# Fitting a helical minibinder to a Knr4/Smi1-like domain

How can a binder cover exposed hydrophobic side chains while satisfying the charges beside them? This site, on a Knr4/Smi1-like domain-containing protein from an Acidobacteriota bacterium, combines aromatic rings, acidic and basic residues, and a glycine-rich loop.

Target sequence: MTANTRNFQPNASASRQALASLRAGLPKRLPERYMAFLGRANGGEGFIGERYVRLWRAEELIEVNRGYNVTEFSPNLFLIGTDGGGEAYAFDVSANDPTVFEVPFIGMPSDARAIADSFDSFVAALNIQTEQGQ

Starting binder: SEEEKGLKALEKVLKLLNELAKEVDEEKEKKGKKINKELRKKIVIIKIIKNMFKEALRDEGAFKRFVKDAEDFAEILEKILN

Predicted structure:
């Protein structure tokens, strides 16, 4: 039994087909750390401190990014989730270990704010235990 | 209360969103062709707010967050309808 209550509620792992479709449907490769994450947890919801975080499923990502017109004004930006209100969570796909940003849906990429220095740090802040606890 | 203010702002957002959608529909019919830059901005903003609201309806925590931001959304919509 772990000593800590999980802060983030992950969905079941993304299927191999969902991950393959995601790779095939995008013009640029997504960071391998993010793809590996989807293989362990197909999004989910939780908190970083008081900040609400919902991460979308692999099956939703292409349509969500298209629906917010991300490529039109920020071709390297990729949205991975929402705070439930006016802010998206995102990273720059051209980076090997991307900073994770909170960015307004309206007016992106303006006013982006870094909330984690890397995707690995972002996952750690979600307090997800991907291995069996002690 | 802050919750009452947020819910009033949400009601205003929905009303303004409907008004903007009507304006967009009317402009599309008048132009009868390629959507210009200004009209596309309106279309994108309607789409974004609808997506945010759809997300808010999925979860109580998301809904509270959306309601907290609703005054900001109303201001954006008012400026666009201006």
């Amino acid at each position: 039994m772990t000593a800590n209550t999980r802060n983030f509620q992950p969905n079941a792992s993304a299927s191999r087909q969902a991950l393959a479709s995601l790779r095939a449907g995008l013009p640029k490769r997504l960071p391998e750390r993010y793809m590996a994450f989807l293989g362990r947890a197909n999004g989910g919801e939780g908190f970083i401190g008081e900040r609400y975080v919902r991460l979308w499923r692999a099956e939703e990502l292409i349509e969500v990014n298209r629906g917010y017109n991300v490529t039109e004004f920020s071709p390297n930006l990729f949205l991975i989730g929402t705070d439930g209100g006016g802010e998206a969570y995102a990273f720059d796909v051209s980076a090997n270990d991307p900073t994770v940003f909170e960015v307004p849906f309206i007016g992106m990429p303006s006013d982006a704010r870094a909330i984690a220095d890397s995707f690995d740090s972002f996952v750690a802040a979600l307090n997800i235990q991907t291995e069996q606890g002690q | 209360s802050e919750e009452e203010k947020g819910l009033k702002a949400l009601e205003k957002v929905l009303k303004l969103l409907n008004e903007l959608a009507k304006e967009v529909d009317e402009e599309k019919e008048k132009k009868g062709k390629k959507i210009n830059k200004e009209l596309r901005k309106k279309i994108v903003i309607i789409k974004i707010i609808k997506n945010m609201f759809k997300e808010a309806l999925r979860d109580e925590g998301a809904f509270k967050r959306f309601v907290k931001d609703a005054e900001d959304f109303a201001e954006i919509l008012e400026k666009i309808l201006n």

All structures and binding effects here are computed; none is measured. Each mutant is made from the best design so far, called the template.

## 1. V44Y/M52I

On binder helix 2, V44 rests against target N69 and M52 against target F105. What happens with a tyrosine and a branched isoleucine?

Prediction: Affinity is predicted to be lower. No reliable pose emerges, so neither edit can be singled out, and the starting design remains the template.

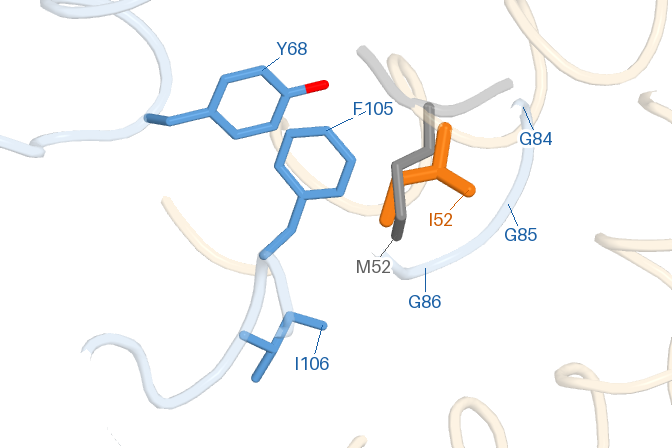
M52I near target Y68, G86, F105 and I106, with the old side chain gray, the new one orange and target residues blue. The close-ups each come from a single predicted structure, whose polar contacts are dashed; only those that persist from model to model count as bonds in the text.

## 2. V44A/I48D

Binder V44 meets target N69, while I48 nestles among target Y68, F105 and I106. How do alanine and aspartate fare?

Prediction: Predicted affinity is far lower, and the binder's placement is uncertain. Burying a charge among hydrophobic groups is a likely cost, although V44A may contribute.

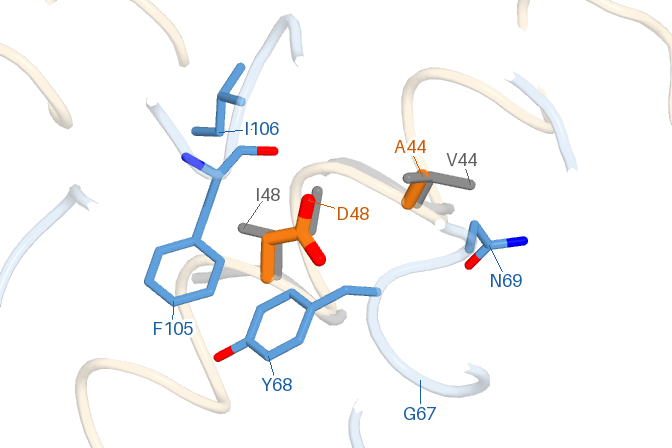
V44A/I48D overlaid on the template's pose, near target Y68, N69, F105 and I106.

## 3. R58Y/F66Y

Binder R58 lies near the similarly charged target R54, and F66, on helix 3, grazes target G84. What if both become tyrosine?

Prediction: The mutant has much lower predicted affinity. Without a dependable pose, contacts cannot explain why.

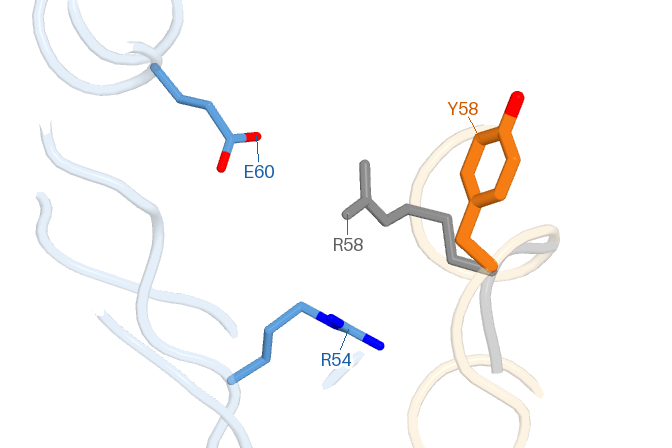
R58Y overlaid on the template's pose, near target R54 and E60.

## 4. I48V

Binder I48 touches target Y68, F105 and I106. What does trimming one carbon do?

Prediction: Predicted affinity is about the same, and the template stays. Valine keeps target Y68 and F105 but loses I106, while binder R40 gains packing against target E72. A slightly smaller hydrophobic residue seems tolerable here.

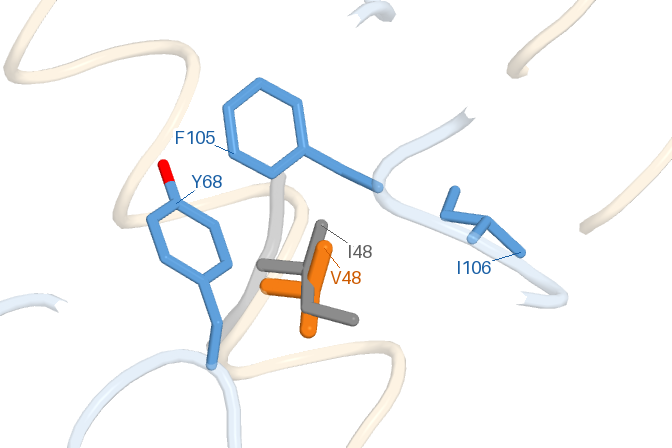
I48V beside target Y68, F105 and I106.

## 5. E55I

On binder helix 2, E55 forms a salt bridge with target R54 and touches target T82. How does isoleucine compare?

Prediction: It gives lower predicted affinity and no trustworthy pose. The likely reason is that a hydrocarbon cannot pair with arginine's charge.

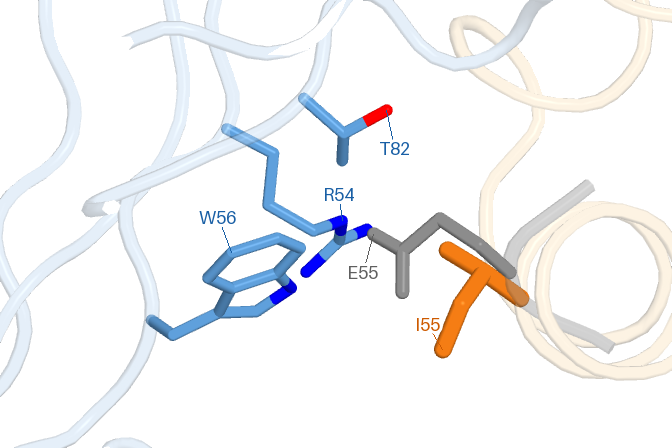
E55I overlaid on the template's pose, near target R54, W56 and T82.

## 6. A56G/D59N

Binder A56, on helix 2, makes no lasting target contact, and D59, in the following loop, sits near target E45. What comes of glycine and asparagine?

Prediction: Predicted affinity is far higher, and this mutant becomes the template. N59 settles against target Y52, while G56 still has no steady partner. Binder K37 and K41 now reach target F73, and R40 packs against target E72. Removing repulsion between acids plausibly helps, but the edits are not tested separately.

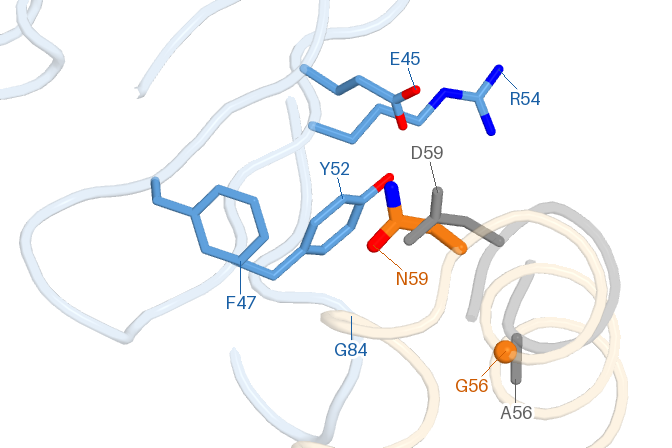
A56G/D59N near target E45, F47, Y52 and R54.

## 7. K47R/E55V

Binder K47, on helix 2, touches target G67. E55 now hydrogen-bonds to target Y52 as well as pairing with R54. What do arginine and valine bring?

Prediction: Together they lower predicted affinity. R47 hydrogen-bonds to the target G67 backbone, but V55 merely leans on target Y52, and binder R58 loses its hydrogen bond to that tyrosine. The lost polar interactions probably outweigh the gain.

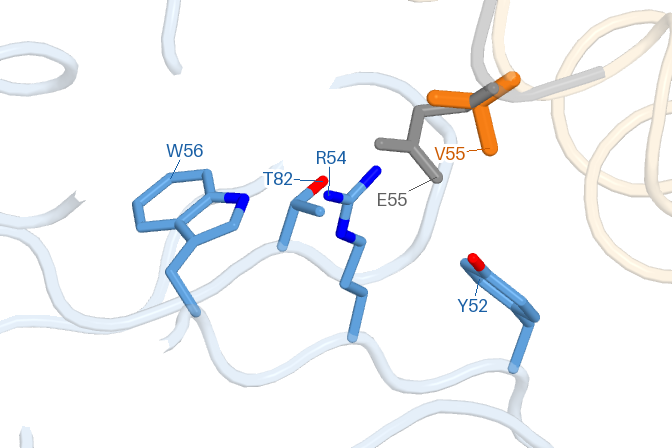
E55V beside target Y52, R54, W56 and T82.

## 8. R40Y

On binder helix 2, R40 lies against target E72 and forms a salt bridge with it. What happens with tyrosine instead?

Prediction: Predicted affinity is higher, so R40Y joins the template. Y40 still packs against target E72 and hydrogen-bonds to both E72 and N69, suggesting that a rigid ring with a polar tip suits this spot.

Other contacts shift too. Binder K47 and N51 gain hydrogen bonds to target N69 and the G67 backbone, respectively, and M52 reaches target I106. Binder K37 and K41 leave target F73, and V44 leaves target Y68.

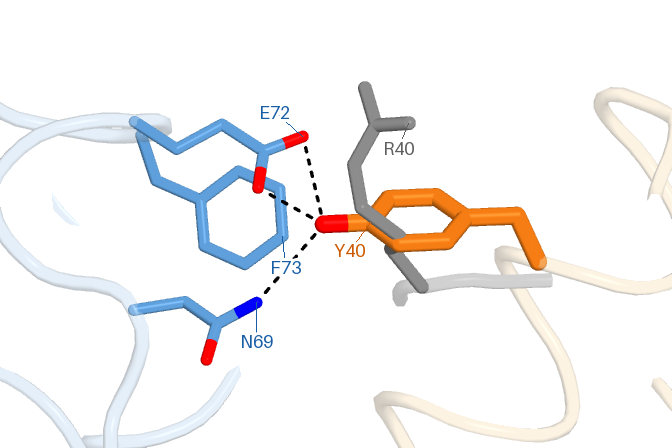
R40Y beside target N69, E72 and F73.

## 9. N51E/R65K

Binder N51, on helix 2, bonds to the target G67 backbone and touches Y68. On helix 3, R65 pairs with target D83 and touches G84, near target R51. How do glutamate and lysine perform?

Prediction: Computed affinity ends up far lower. E51 keeps target Y68 but loses the backbone bond, whereas K65 keeps the salt bridge and adds target G85. Binder R58 loses a salt bridge to target E45, though contacts form elsewhere. An acid near backbone carbonyls may be unfavorable, but either edit could be responsible.

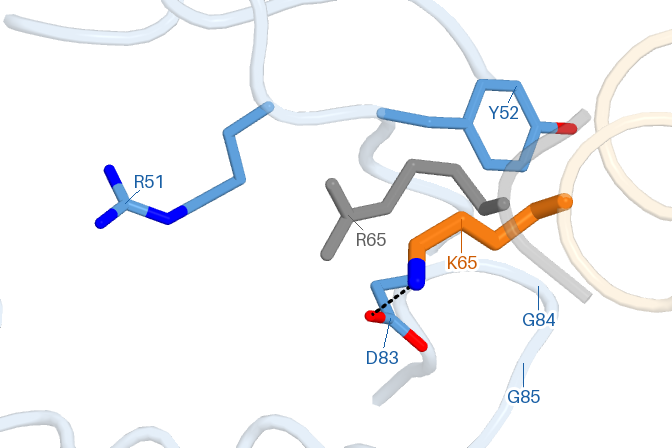
R65K near target R51, D83, G84 and G85.

## 10. E55V

Binder E55 pairs with target R54 and rests on T82. What does valine do as the only edit?

Prediction: Predicted affinity is far lower, with no well-defined pose. This isolates position 55 and supports the inference that its charge pairing matters.

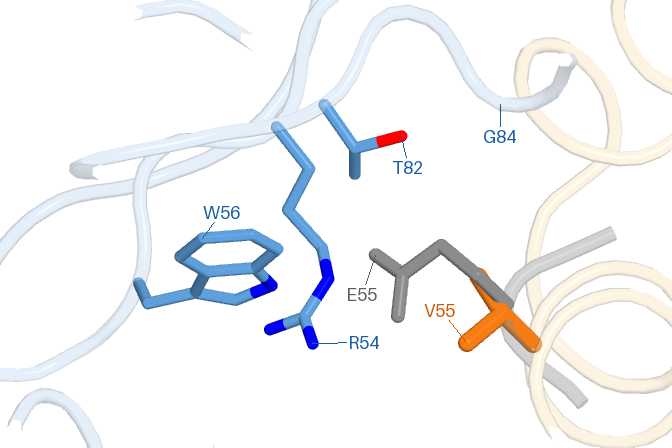
E55V overlaid on the template's pose, near target R54, W56 and T82.

## 11. K47Q/E55W

Binder K47 touches target G67 and hydrogen-bonds to N69, while E55 engages target R54 and T82. What about glutamine and a bulky tryptophan?

Prediction: The pair gives much lower predicted affinity and cannot be placed reliably. Losing the acid is a plausible cause, though K47Q may add to the cost.

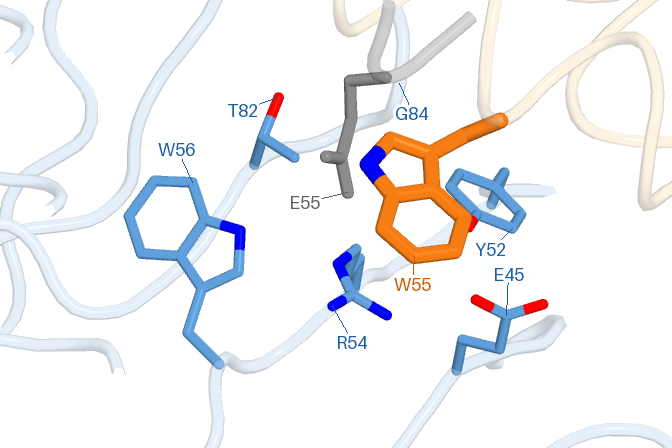
E55W near target Y52, R54, W56 and T82.

## 12. N51H/R58H

Binder N51 contacts target G67 and Y68. R58, late in helix 2, lies against target R54 and forms a salt bridge with target E45. What if both become histidine?

Prediction: Affinity is computed to be lower. H51 touches the same neighbors without the backbone hydrogen bond, and H58 keeps target R54 but loses the salt bridge. New contacts elsewhere, including binder N59 bonding to target Y52, apparently do not compensate.

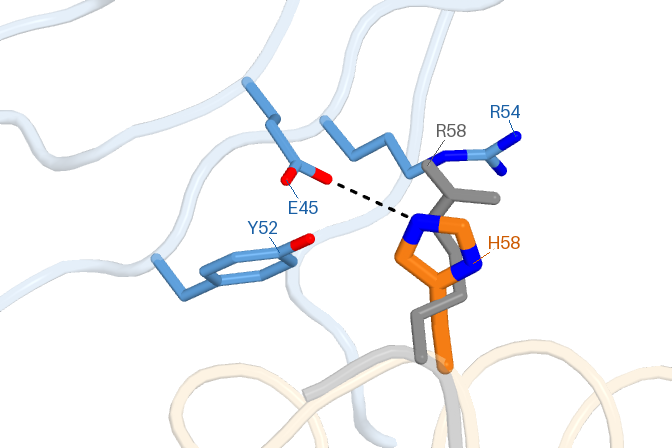
R58H beside target E45, Y52 and R54.

## 13. N51V/F73Y

Binder N51 bonds to the target G67 backbone, and binder F73, on helix 3, covers target G86. How do valine and tyrosine compare?

Prediction: Far lower predicted affinity follows, without a credible pose. A branched residue in the helix or a hydroxyl crowded against the target loop could be costly, but the cause is unresolved.

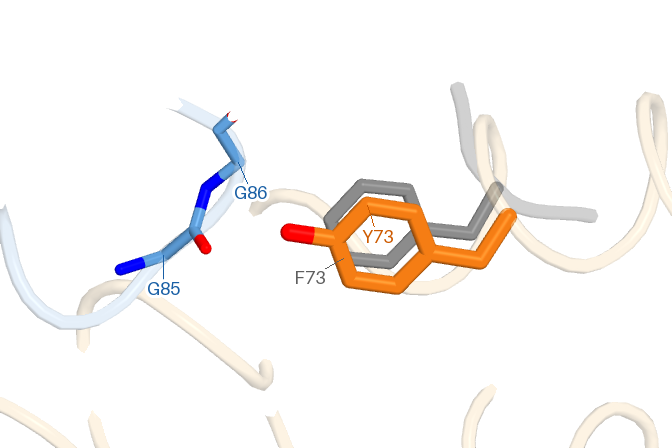
Binder F73Y beside target G85 and G86.

## 14. R65A/I76A

On binder helix 3, R65 pairs with target D83 and I76 touches target I106. What happens when both shrink to alanine?

Prediction: Predicted affinity is much lower. A65 retains only target G84, and A76 has no stable contact. Binder I48 also leaves target I106 and M52 leaves target G86, although Y40 gains target F73. Lost charge pairing and looser packing may both contribute.

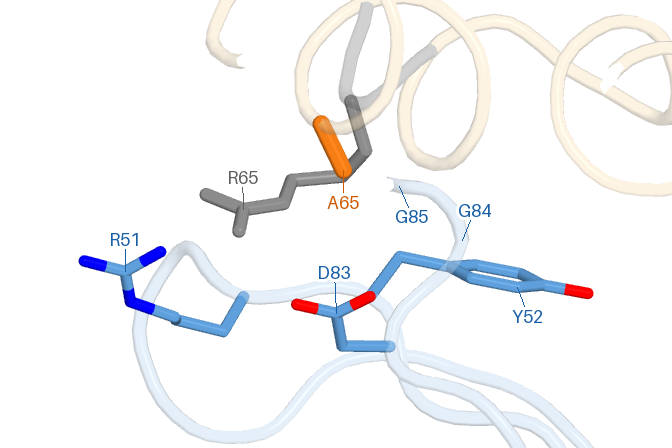
R65A near target R51, D83, G84 and G85.

## 15. R58D

Binder R58 lies near both the negative target E45 and the positive target R54. What does reversing its charge do?

Prediction: The reversal leaves predicted affinity far lower. D58 makes no persistent target contact. It is probably too short to pair with target R54 and may be repelled by E45.

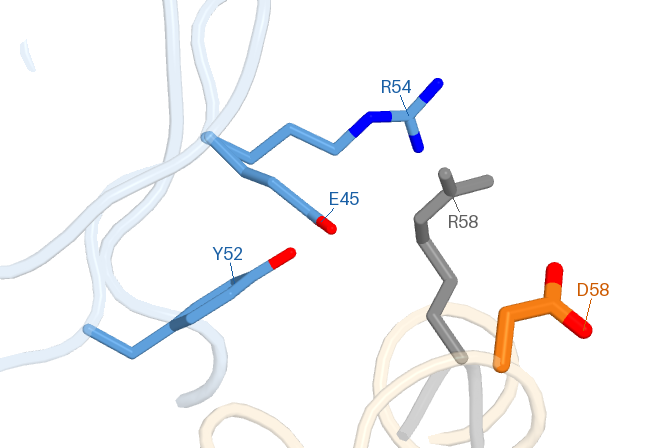
R58D near target E45, Y52 and R54.

## 16. N51K/G61Y

Binder N51 contacts target G67 and Y68, while G61, early in helix 3, only brushes target F47 and Y52. How do lysine and tyrosine fare?

Prediction: Predicted affinity is higher, and both edits are kept. Y61 packs against target F47 and Y52 and hydrogen-bonds to T5, while binder N59 gains a hydrogen bond to target Y52. K51 touches target G67 and Y68 without the backbone bond, so that bond appears dispensable. The added aromatic packing is a plausible explanation, though neither edit is tested alone.

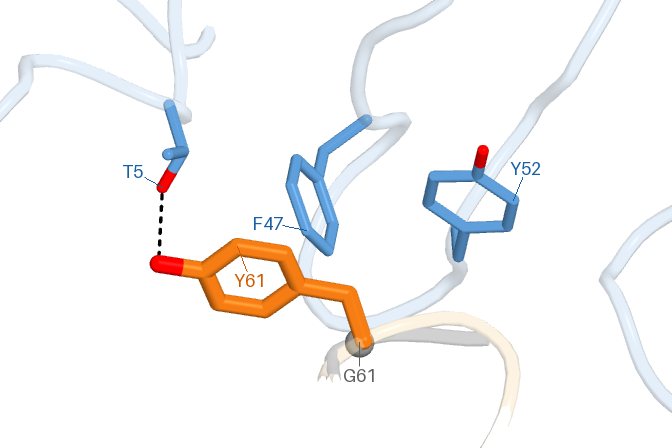
G61Y beside target T5, F47 and Y52.

## What this target wants

The best design overall carries R40Y/N51K/A56G/D59N/G61Y, and its predicted affinity is far higher than the starting binder's.

Final binder: SEEEKGLKALEKVLKLLNELAKEVDEEKEKKGKKINKELYKKIVIIKIIKKMFKEGLRNEYAFKRFVKDAEDFAEILEKILN

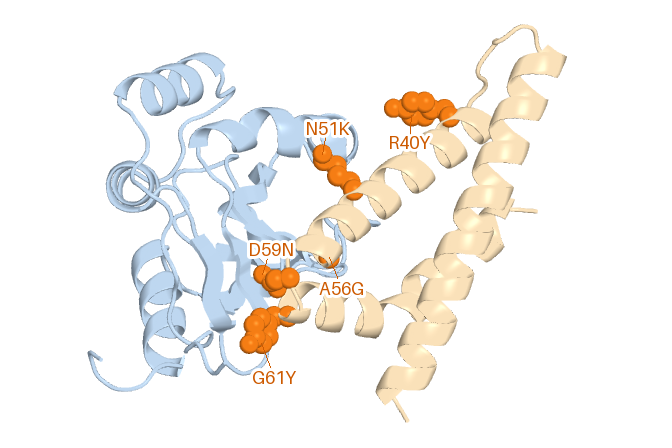
The final complex, with the target pale blue, the binder pale orange and side chains that differ from the start as orange spheres.

The predictions favor a hydrophobic center, with binder I48, M52 and I76 covering the patch formed by target Y68, F105 and I106. Around it they favor an acid at binder position 55 for target R54, a long arginine at 58, and probably a positive residue at 65 for target D83.

At the edges, the best design uses tyrosines at binder positions 40 and 61 to combine packing with hydrogen bonds, and a neutral amide at 59 beside target E45. Of these, only Y40 is tested alone.

The predictions argue most directly against hydrophobic replacements at binder position 55 and aspartate at 58. Paired edits also caution against acids at 48 or 51, and against shortening 65 and 76 together.